Fitting a minibinder to a DUF1311 domain-containing protein

The site on this target, a DUF1311 domain-containing protein from unclassified Betaproteobacteria, poses a mixed chemical problem. Its helices expose a strip of isoleucine and leucine, with polar groups and charges of both signs close by. A binder has to cover the greasy surface while leaving those neighbours either a partner or access to water.

The target sequence is: MHRYAAPLFFALATALPAPPASALDKVDPYICPTAAHGSGMECFLEAVPQTYTMCRQIKSIEIIEFGLSGAQEGVHGAKTEYCIDKHKLSIARPYQAALREEARSKETVQSLRQLYDVWVESLAKLIPAPDEADEVYKQRVVHPYEEFNERIRAIRNLHEASAKPAAKPAAPSKRKKKGS

The starting design, a helical minibinder of 67 residues, is: MSEKLKKFIEDNAQGFPEFSAALNELRSKYSAEEILKVIDKAEAGGSRIDPEDLPIIRLILEELVKQ

Modelled complex:
């Protein structure tokens, strides 16, 4: 009731419905090792690059395994797909918490959703297309750390701006604009 | 020995248990020398292995061989 009724009803005005969370669900501490005891937003922001790196590294090990086992060129890895699927599940709780925490700021919520979408798209790019040549794959897969960092910084700036008490910055600017 | 390797992984591979587990599983099937040979070939180019990952994997495997 409490997790289903209040946050989901409030969030339905702006977001897709989320499944009810069980009381036993836990955040995987390795997806946000420094923010595990902080806000859901800080855990989500940390988890985005962390989980991408985890699946990138799993892909690298799986490709080494293919070279050792004699697997056909171009075979994509079930371990990499499992990593992606696992972390779409593991990031869900901090992502939903971030959306609830920032619900009063539509701009922050939109920025969080955009970061999530870029993260999903970037993970999917780790999987090669059928019959894709290695050189084409390497050129296509550009790791999005700069974009992650830029979006995370922007989200933090929006959060800080919405958390500050209302300063009245307009009064002196208004007089000077009219006097000019 | 195992604690030294764990610390090295944490310092260089960000301490992800999935990464350590995957590398240990691979090492259970193949010798470190066989794995390093594939890494040497990948460093020569034409591989989908990310160049950022190769030095880290190599360093971990070299520490395992010392054990």
């Amino acid at each position: 009731m409490h997790r289903y009724a209040a946050p989901l009803f409030f969030a339905l005005a702006t977001a897709l419905p989320a499944p009810p969370a069980s009381a036993l669900d836990k955040v995987d501490p390795y997806i946000c090792p420094t923010a595990a005891h902080g806000s859901g937003m800080e855990c989500f922001l940390e988890a985005v690059p962390q989980t991408y790196t985890m699946c990138r590294q799993i892909k690298s090990i799986e490709i080494i395994e293919f070279g050792l086992s004699g697997a056909q060129e171009g075979v994509h890895g079930a371990k990499t797909e499992y990593c992606i699927d696992k972390h779409k599940l593991s990031i869900a709780r901090p992502y939903q918490a971030a959306l609830r925490e920032e619900a009063r700021s539509k701009e922050t919520v939109q920025s969080l959703r955009q970061l999530y979408d870029v993260w999903v798209e970037s993970l999917a790019k780790l999987i090669p297309a059928p019959d894709e040549a290695d050189e084409v794959y390497k050129q296509r897969v550009v790791h999005p750390y700069e974009e992650f960092n830029e979006r995370i910084r922007a989200i933090r700036n929006l959060h800080e701006a919405s958390a500050k008490p209302a300063a009245k910055p307009a009064a002196p600017s208004k007089r000077k604009k009219k006097g000019s | 020995m195992s604690e030294k390797l764990k610390k090295f992984i944490e310092d260089n591979a960000q301490g992800f248990p999935e990464f350590s587990a995957a590398l240990n599983e691979l090492r259970s099937k193949y010798s470190a020398e066989e794995i390093l040979k594939v890494i040497d070939k990948a460093e020569a180019g034409g591989s989908r292995i990310d160049p950022e990952d190769l030095p880290i994997i190599r360093l971990i495997l070299e520490e395992l061989v010392k054990q």

Every structure and every verdict on binding here comes from computation, not measurement. Each mutant is made from the best design so far and compared with it.

1. Swapping Ile35 to Val and Glu52 to Asp is predicted to be harmless. In the binder's third helix, Ile35 only grazes target Ile64 and Leu68, whereas valine settles against Leu68. Position 52, in the fourth helix, stays at the fringe of target Arg56, and binder Asp50 loses its salt bridge to target Lys59. Both swaps preserve the character of the side chain, and neither is kept.

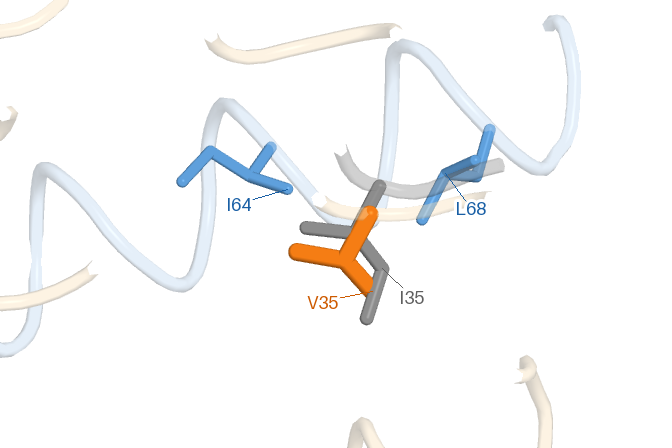
Ile35 to Val beside target Ile64 and Leu68, with the old side chain gray, the new one orange and target residues blue. Each close-up shows one of several predicted models, with close polar atoms joined by dashes; the text counts only contacts that most of the models share.

2. Ile39 to Met, also in the third helix, makes no real difference in silico. Both side chains rest on target Ile64, and binder Val38 adds a contact with target Gly67. A flexible hydrophobic chain seems to serve as well as a branched one, so the starting design stays.

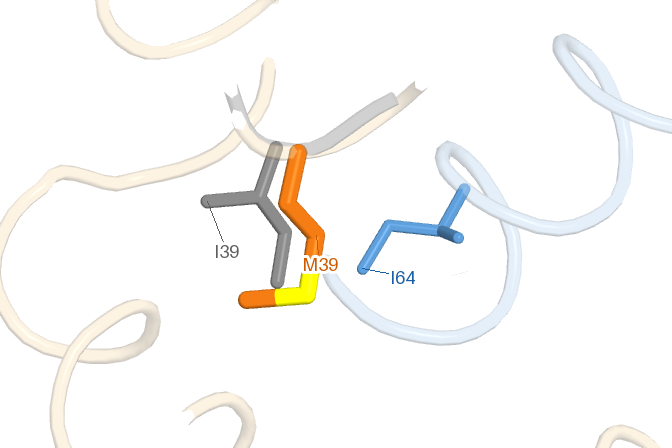
Ile39 to Met next to target Ile64.

3. The mutant carrying Ile49 to Met and Glu52 to Tyr underperforms in silico. In the loop before the fourth helix, methionine covers target Ser60, Ile63 and Ile64 as isoleucine does, and the tyrosine reaches target Val142. Between them, binder Asp50 gives up its links to target Lys59 and His143 for a salt bridge to Arg56, while binder Arg48 loses a backbone hydrogen bond to Lys59. The disturbed polar network may be the cost, though either swap could be responsible.

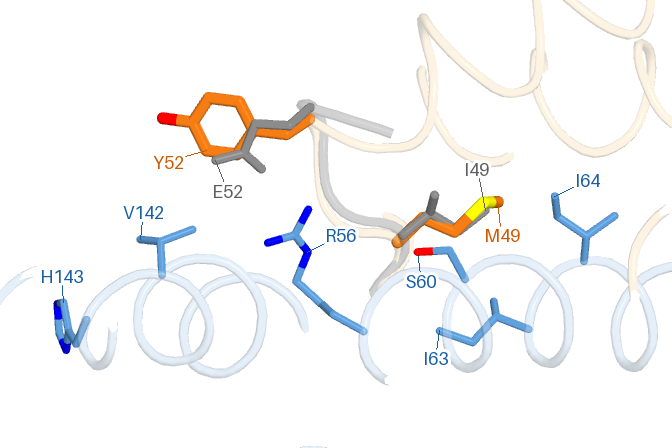
Ile49 to Met and Glu52 to Tyr among target Arg56, Ser60, Ile63, Ile64, Val142 and His143.

4. Phe16 to Ile with Leu26 to Arg, both in the second helix, is predicted to be very harmful. Isoleucine loses the contact that phenylalanine makes with target Met54. Leu26 lies across target Ile64, Glu65 and Leu68; arginine forms a salt bridge with Glu65 but abandons the other two and brings its positive charge near target Lys79. Lost hydrophobic cover and repulsion plausibly outweigh the new ion pair, although the two swaps cannot be separated.

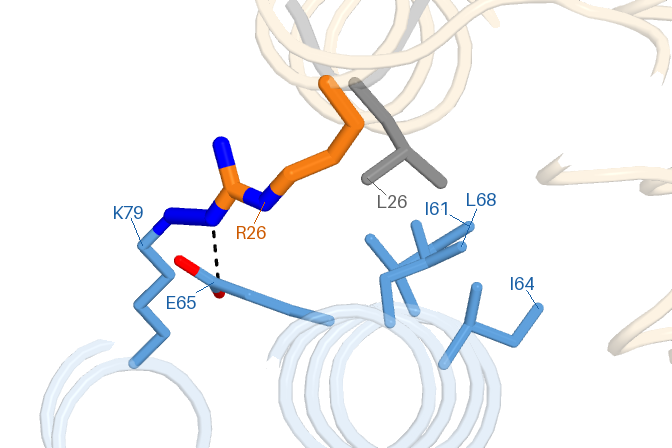
Leu26 to Arg with target Ile61, Ile64, Glu65, Leu68 and Lys79.

5. Changing Gly46 to Glu leaves the prediction about level. This loop glycine only skirts target Asp134, Glu135 and Lys138, and glutamate makes a salt bridge to Lys138. Exposed ion pairs often earn little because water already solvates both charges well, which may apply here. The swap is not carried forward.

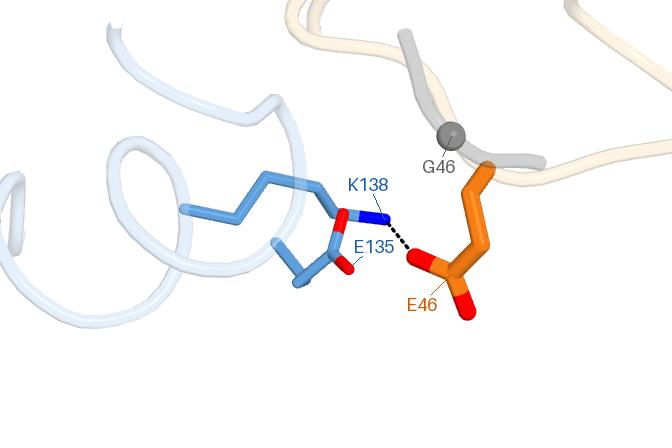
Gly46 to Glu near target Glu135 and Lys138.

6. Together, Phe16 to Gln and Ser47 to Glu are predicted to be harmful. Glutamine still leans on target Met54, loop position 47 remains marginal to target Ile63, Asp134 and Lys138, and binder Ile35 gains contact with target Leu68. An amide may suit methionine less than an aromatic ring does, but the contacts offer no clear explanation.

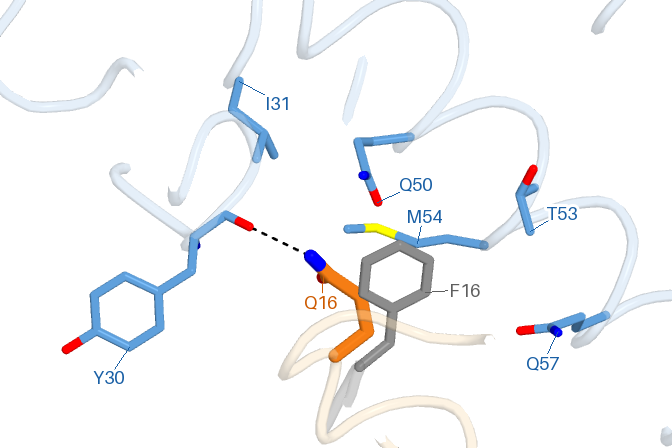
Phe16 to Gln with target Tyr30, Ile31, Gln50, Thr53, Met54 and Gln57.

7. Phe16 to Trp, on its own, is predicted to be harmless. The larger ring gives up target Met54 and finds no stable replacement. This suggests that the Met54 contact is dispensable, at least with an aromatic residue at this position. The starting design remains the best so far.

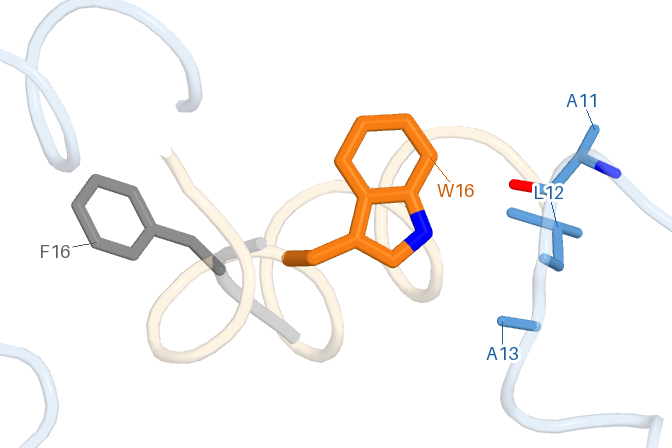
Phe16 to Trp, with the old binder overlaid on the new pose and target Ala11, Leu12 and Ala13 drawn.

8. With Arg48 to Ser, the mutant roughly ties in silico. Arginine stretches from the binder's loop across target Ile63, Pro128, Asp134 and Tyr137, hydrogen bonding to the Glu132 backbone and pairing with the Asp134 charge. Serine retains only the packing on Asp134 and Tyr137 and the backbone hydrogen bond to target Lys59. A new backbone hydrogen bond between binder Ser47 and target Lys138 may compensate, or arginine's contacts may be worth less than they look. Serine is not adopted.

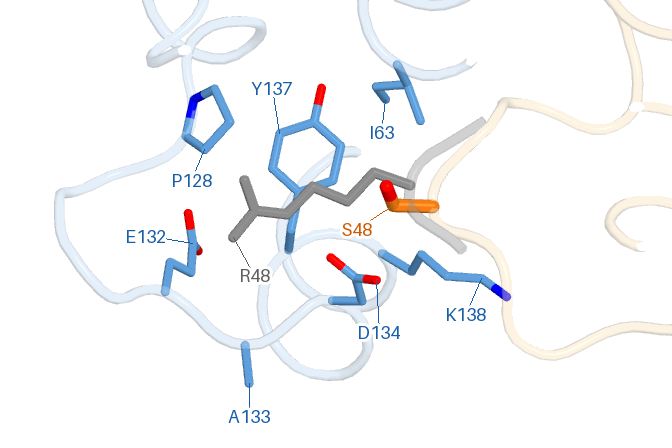
Arg48 to Ser among target Ile63, Pro128, Glu132, Asp134, Tyr137 and Lys138.

9. Pairing Gly46 to Trp with Ser47 to Val gives a mutant that underperforms in silico. Both loop positions go from glancing contact to real packing, tryptophan on target Gly67 and valine on target Asp134, and binder Phe16 picks up target Ile58. These gains do not account for the decline. Possibly the loop needs small residues to hold its shape.

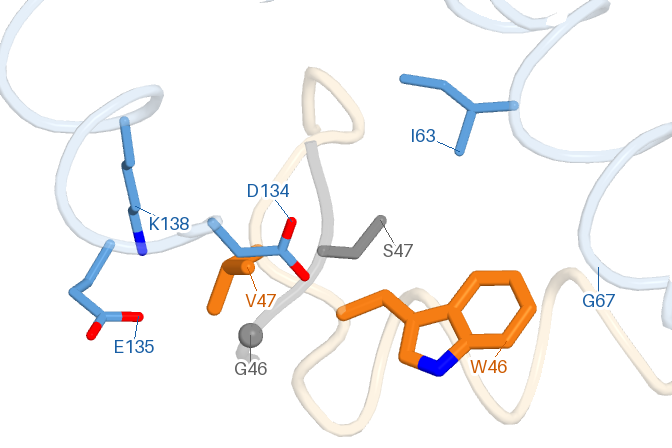
Gly46 to Trp and Ser47 to Val beside target Ile63, Gly67, Asp134, Glu135 and Lys138.

10. Arg48 to Lys is predicted to be helpful. Lysine preserves arginine's contacts, including the salt bridge to target Asp134 and the hydrogen bond to the Glu132 backbone, and it also packs against Glu132. Since serine matches arginine, charge alone is an unlikely explanation; the compact ammonium group may simply fit this niche better than a broad guanidinium. This mutant becomes the best design so far.

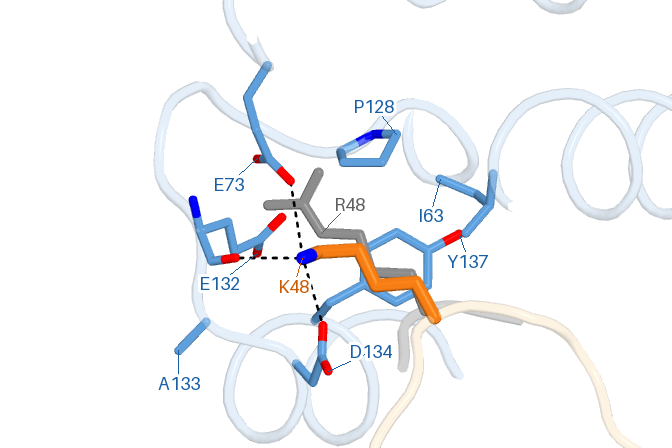
Arg48 to Lys among target Ile63, Pro128, Glu132, Asp134 and Tyr137.

11. Asn12 to Phe plus Phe16 to Trp underperforms the Lys48 design in silico. Position 12, in the loop after the first helix, hardly reaches target Gln57 with either side chain. At 16, contacts with target Tyr30 and Met54 become contacts with Thr53, Met54 and Gln57. Binder Glu18 and Ser47 gain interactions, but binder Asp50 loses its hold on target Ser60 and His143. Tryptophan alone is tolerated in the starting design, so suspicion falls on Phe12 or the combination.

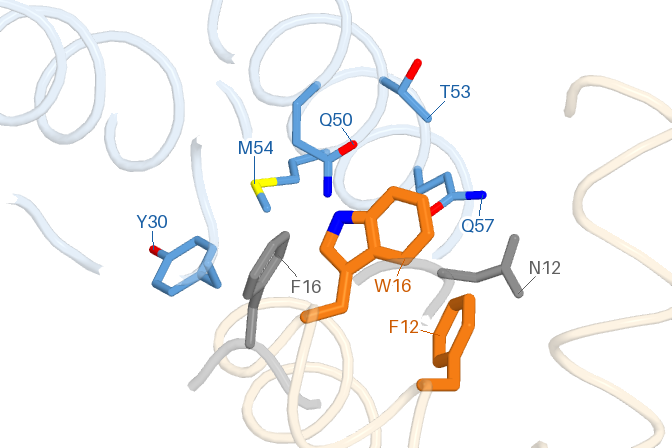
Asn12 to Phe and Phe16 to Trp with target Tyr30, Gln50, Thr53, Met54 and Gln57.

12. The swap of Asp50 to Glu is predicted to be harmless. Either acid at this loop position lies against target Arg56 and His143, forms a salt bridge with Lys59, and hydrogen bonds to Ser60 and His143. The extra methylene appears to be accommodated without benefit, and the best design so far is unchanged.

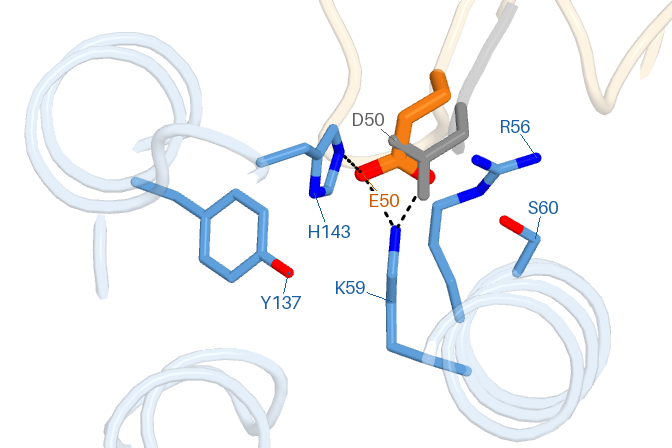
Asp50 to Glu near target Arg56, Lys59, Ser60, Tyr137 and His143.

13. Combining Phe16 to Asn and Ser47 to Lys underperforms by a wide margin in silico. Asparagine loses target Tyr30, though it stays on Met54 and hydrogen bonds to that residue's backbone and to Gln57. Lys47 adds a backbone hydrogen bond with target Asp134, while binder Asp50 loses one with target Ser60. New hydrogen bonds must repay the cost of shedding water, and these may not, but the blame cannot be assigned to one swap.

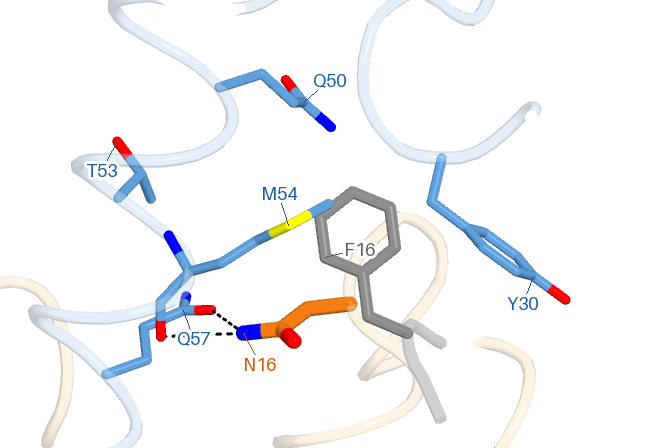
Phe16 to Asn beside target Tyr30, Gln50, Thr53, Met54 and Gln57.

14. Binder Tyr30 to His, in the loop after the second helix, is neutral in silico. The smaller ring keeps target Leu68 and lets go of Ser69, while binder Glu18 gains contacts with target Leu24 and Val27. Either ring seems adequate to cover this end of the hydrophobic strip, and tyrosine stays.

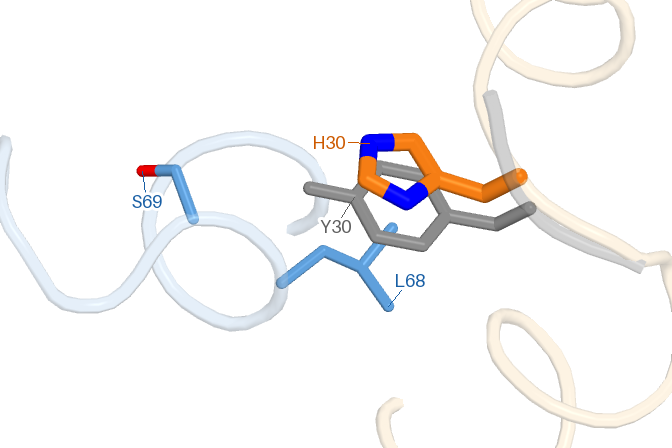
Binder Tyr30 to His next to target Leu68 and Ser69.

15. Ser47 to His is predicted to be harmful. Serine only brushes target Asp134 and Lys138, whereas histidine makes backbone hydrogen bonds with both, so the contacts do not explain the loss. Mutants with glutamate, valine or lysine here also fall behind, each alongside another swap. This isolated case supports the inference that the loop prefers a small residue at 47.

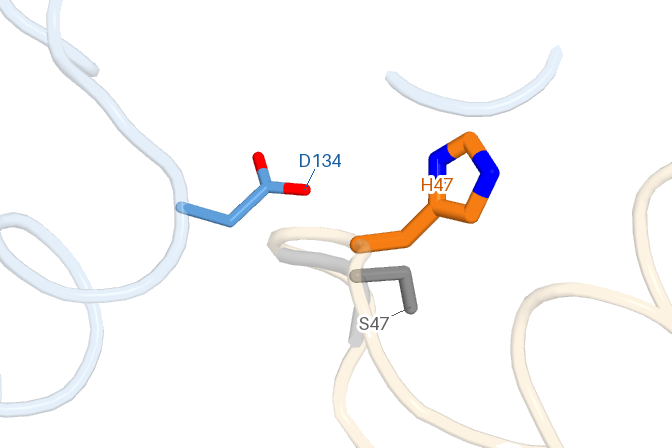
Ser47 to His beside target Asp134.

16. The Phe19 to Ser mutant outperforms the best design so far in silico. From the second helix, phenylalanine presses on target Gln57 and Ile61, while serine hydrogen bonds to Gln57. Binder Leu23 now packs against Ile61, binder Glu18 meets target His87, and binder Ser47 gains a backbone hydrogen bond with target Lys138. Removing the ring may let the helix seat better while giving the glutamine a polar partner. Ser19 is carried forward with Lys48.

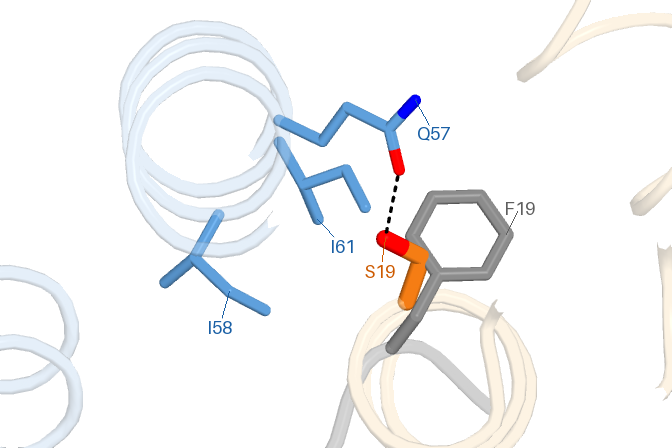
Phe19 to Ser with target Gln57, Ile58 and Ile61.

17. One helical turn along, Leu23 to Phe is predicted to be harmful. Leucine sits against target Ile61, but phenylalanine scarcely meets it, and the binder shifts its pose. Binder positions 16 and 19 gain packing, while Pro17, Glu18 and Ser47 lose interactions with target Tyr30, His87 and Lys138, respectively. The rigid ring probably fits poorly where leucine sits, so Leu23 stays.

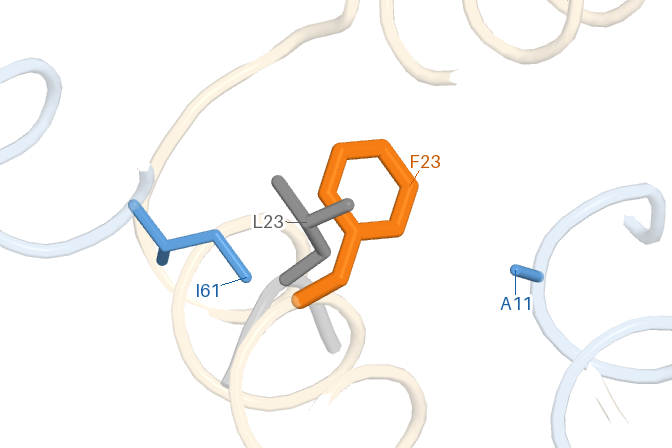
Leu23 to Phe, with the old binder overlaid on the new pose and target Ala11 and Ile61 drawn.

18. Ala13 to Pro together with Asp50 to Pro, both in loops, is predicted to be helpful. Alanine has no lasting partner, whereas Pro13 rests on target Pro33. Pro50 keeps target Arg56 but surrenders aspartate's polar links to Lys59, Ser60 and His143. Binder Phe8 and Ile57 gain target Gln57, binder Gln14 replaces Pro17 against target Tyr30, and binder Lys48 loses target Lys59 and Ile63. Proline restricts the backbone and may hold these loops in a suitable shape, though neither swap can be credited alone. Both are kept.

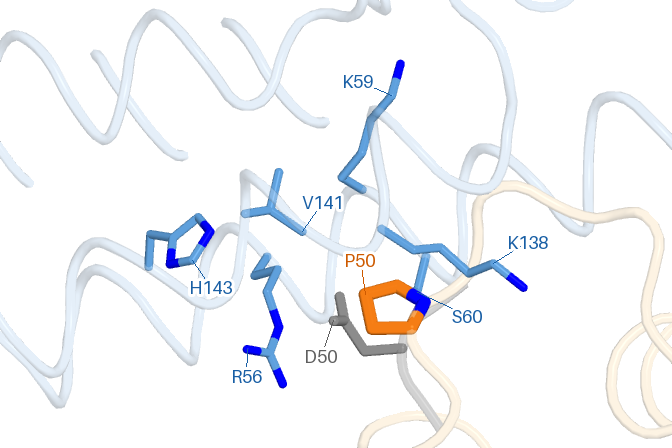
Asp50 to Pro among target Arg56, Lys59, Ser60, Lys138, Val141 and His143.

The best design overall carries Ala13 to Pro, Phe19 to Ser, Arg48 to Lys and Asp50 to Pro. It far outperforms the start in silico, and its interface is predicted with confidence.

Its sequence is: MSEKLKKFIEDNPQGFPESSAALNELRSKYSAEEILKVIDKAEAGGSKIPPEDLPIIRLILEELVKQ

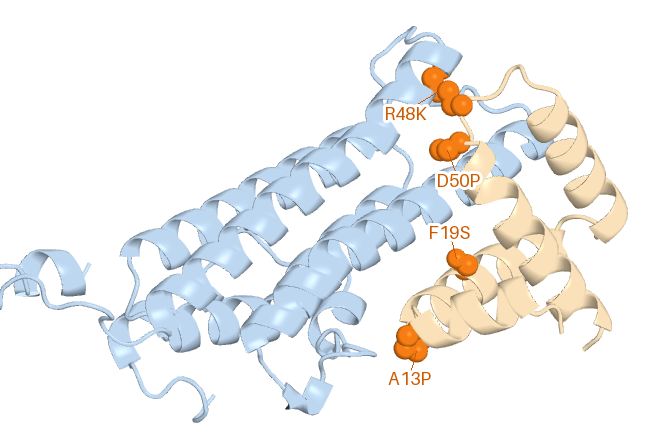
The whole final complex, with the target pale blue, the binder pale orange and the side chains that differ from the start as orange spheres.

For this target, the predictions favor a mostly aliphatic centre. Binder Ala22, Leu23, Val38, Ile39, Ile49 and Ile57 cover the strip formed by target Ile61, Ile63, Ile64 and Leu68, with binder Leu26 alongside and a ring at position 30 at one end. Complementary charges surround it: binder Glu18, Glu25, Lys29 and Asp53 pair with target Lys86, Lys79, Glu65 and Arg56, respectively, although no mutant tests these pairs directly.

The predictions also favor a small polar side chain at binder position 19 facing target Gln57, a lysine at 48 reaching target Glu132 and Asp134, serine at 47, and prolines at 13 and 50 taken together. They disfavor phenylalanine at 23 and larger residues at 47. On the weaker evidence of paired swaps, they also argue against arginine at 26 and nonaromatic residues at 16, even though Phe16 has no steady contact in the final model. An extra salt bridge or hydrogen bond at the rim does not by itself improve predicted binding.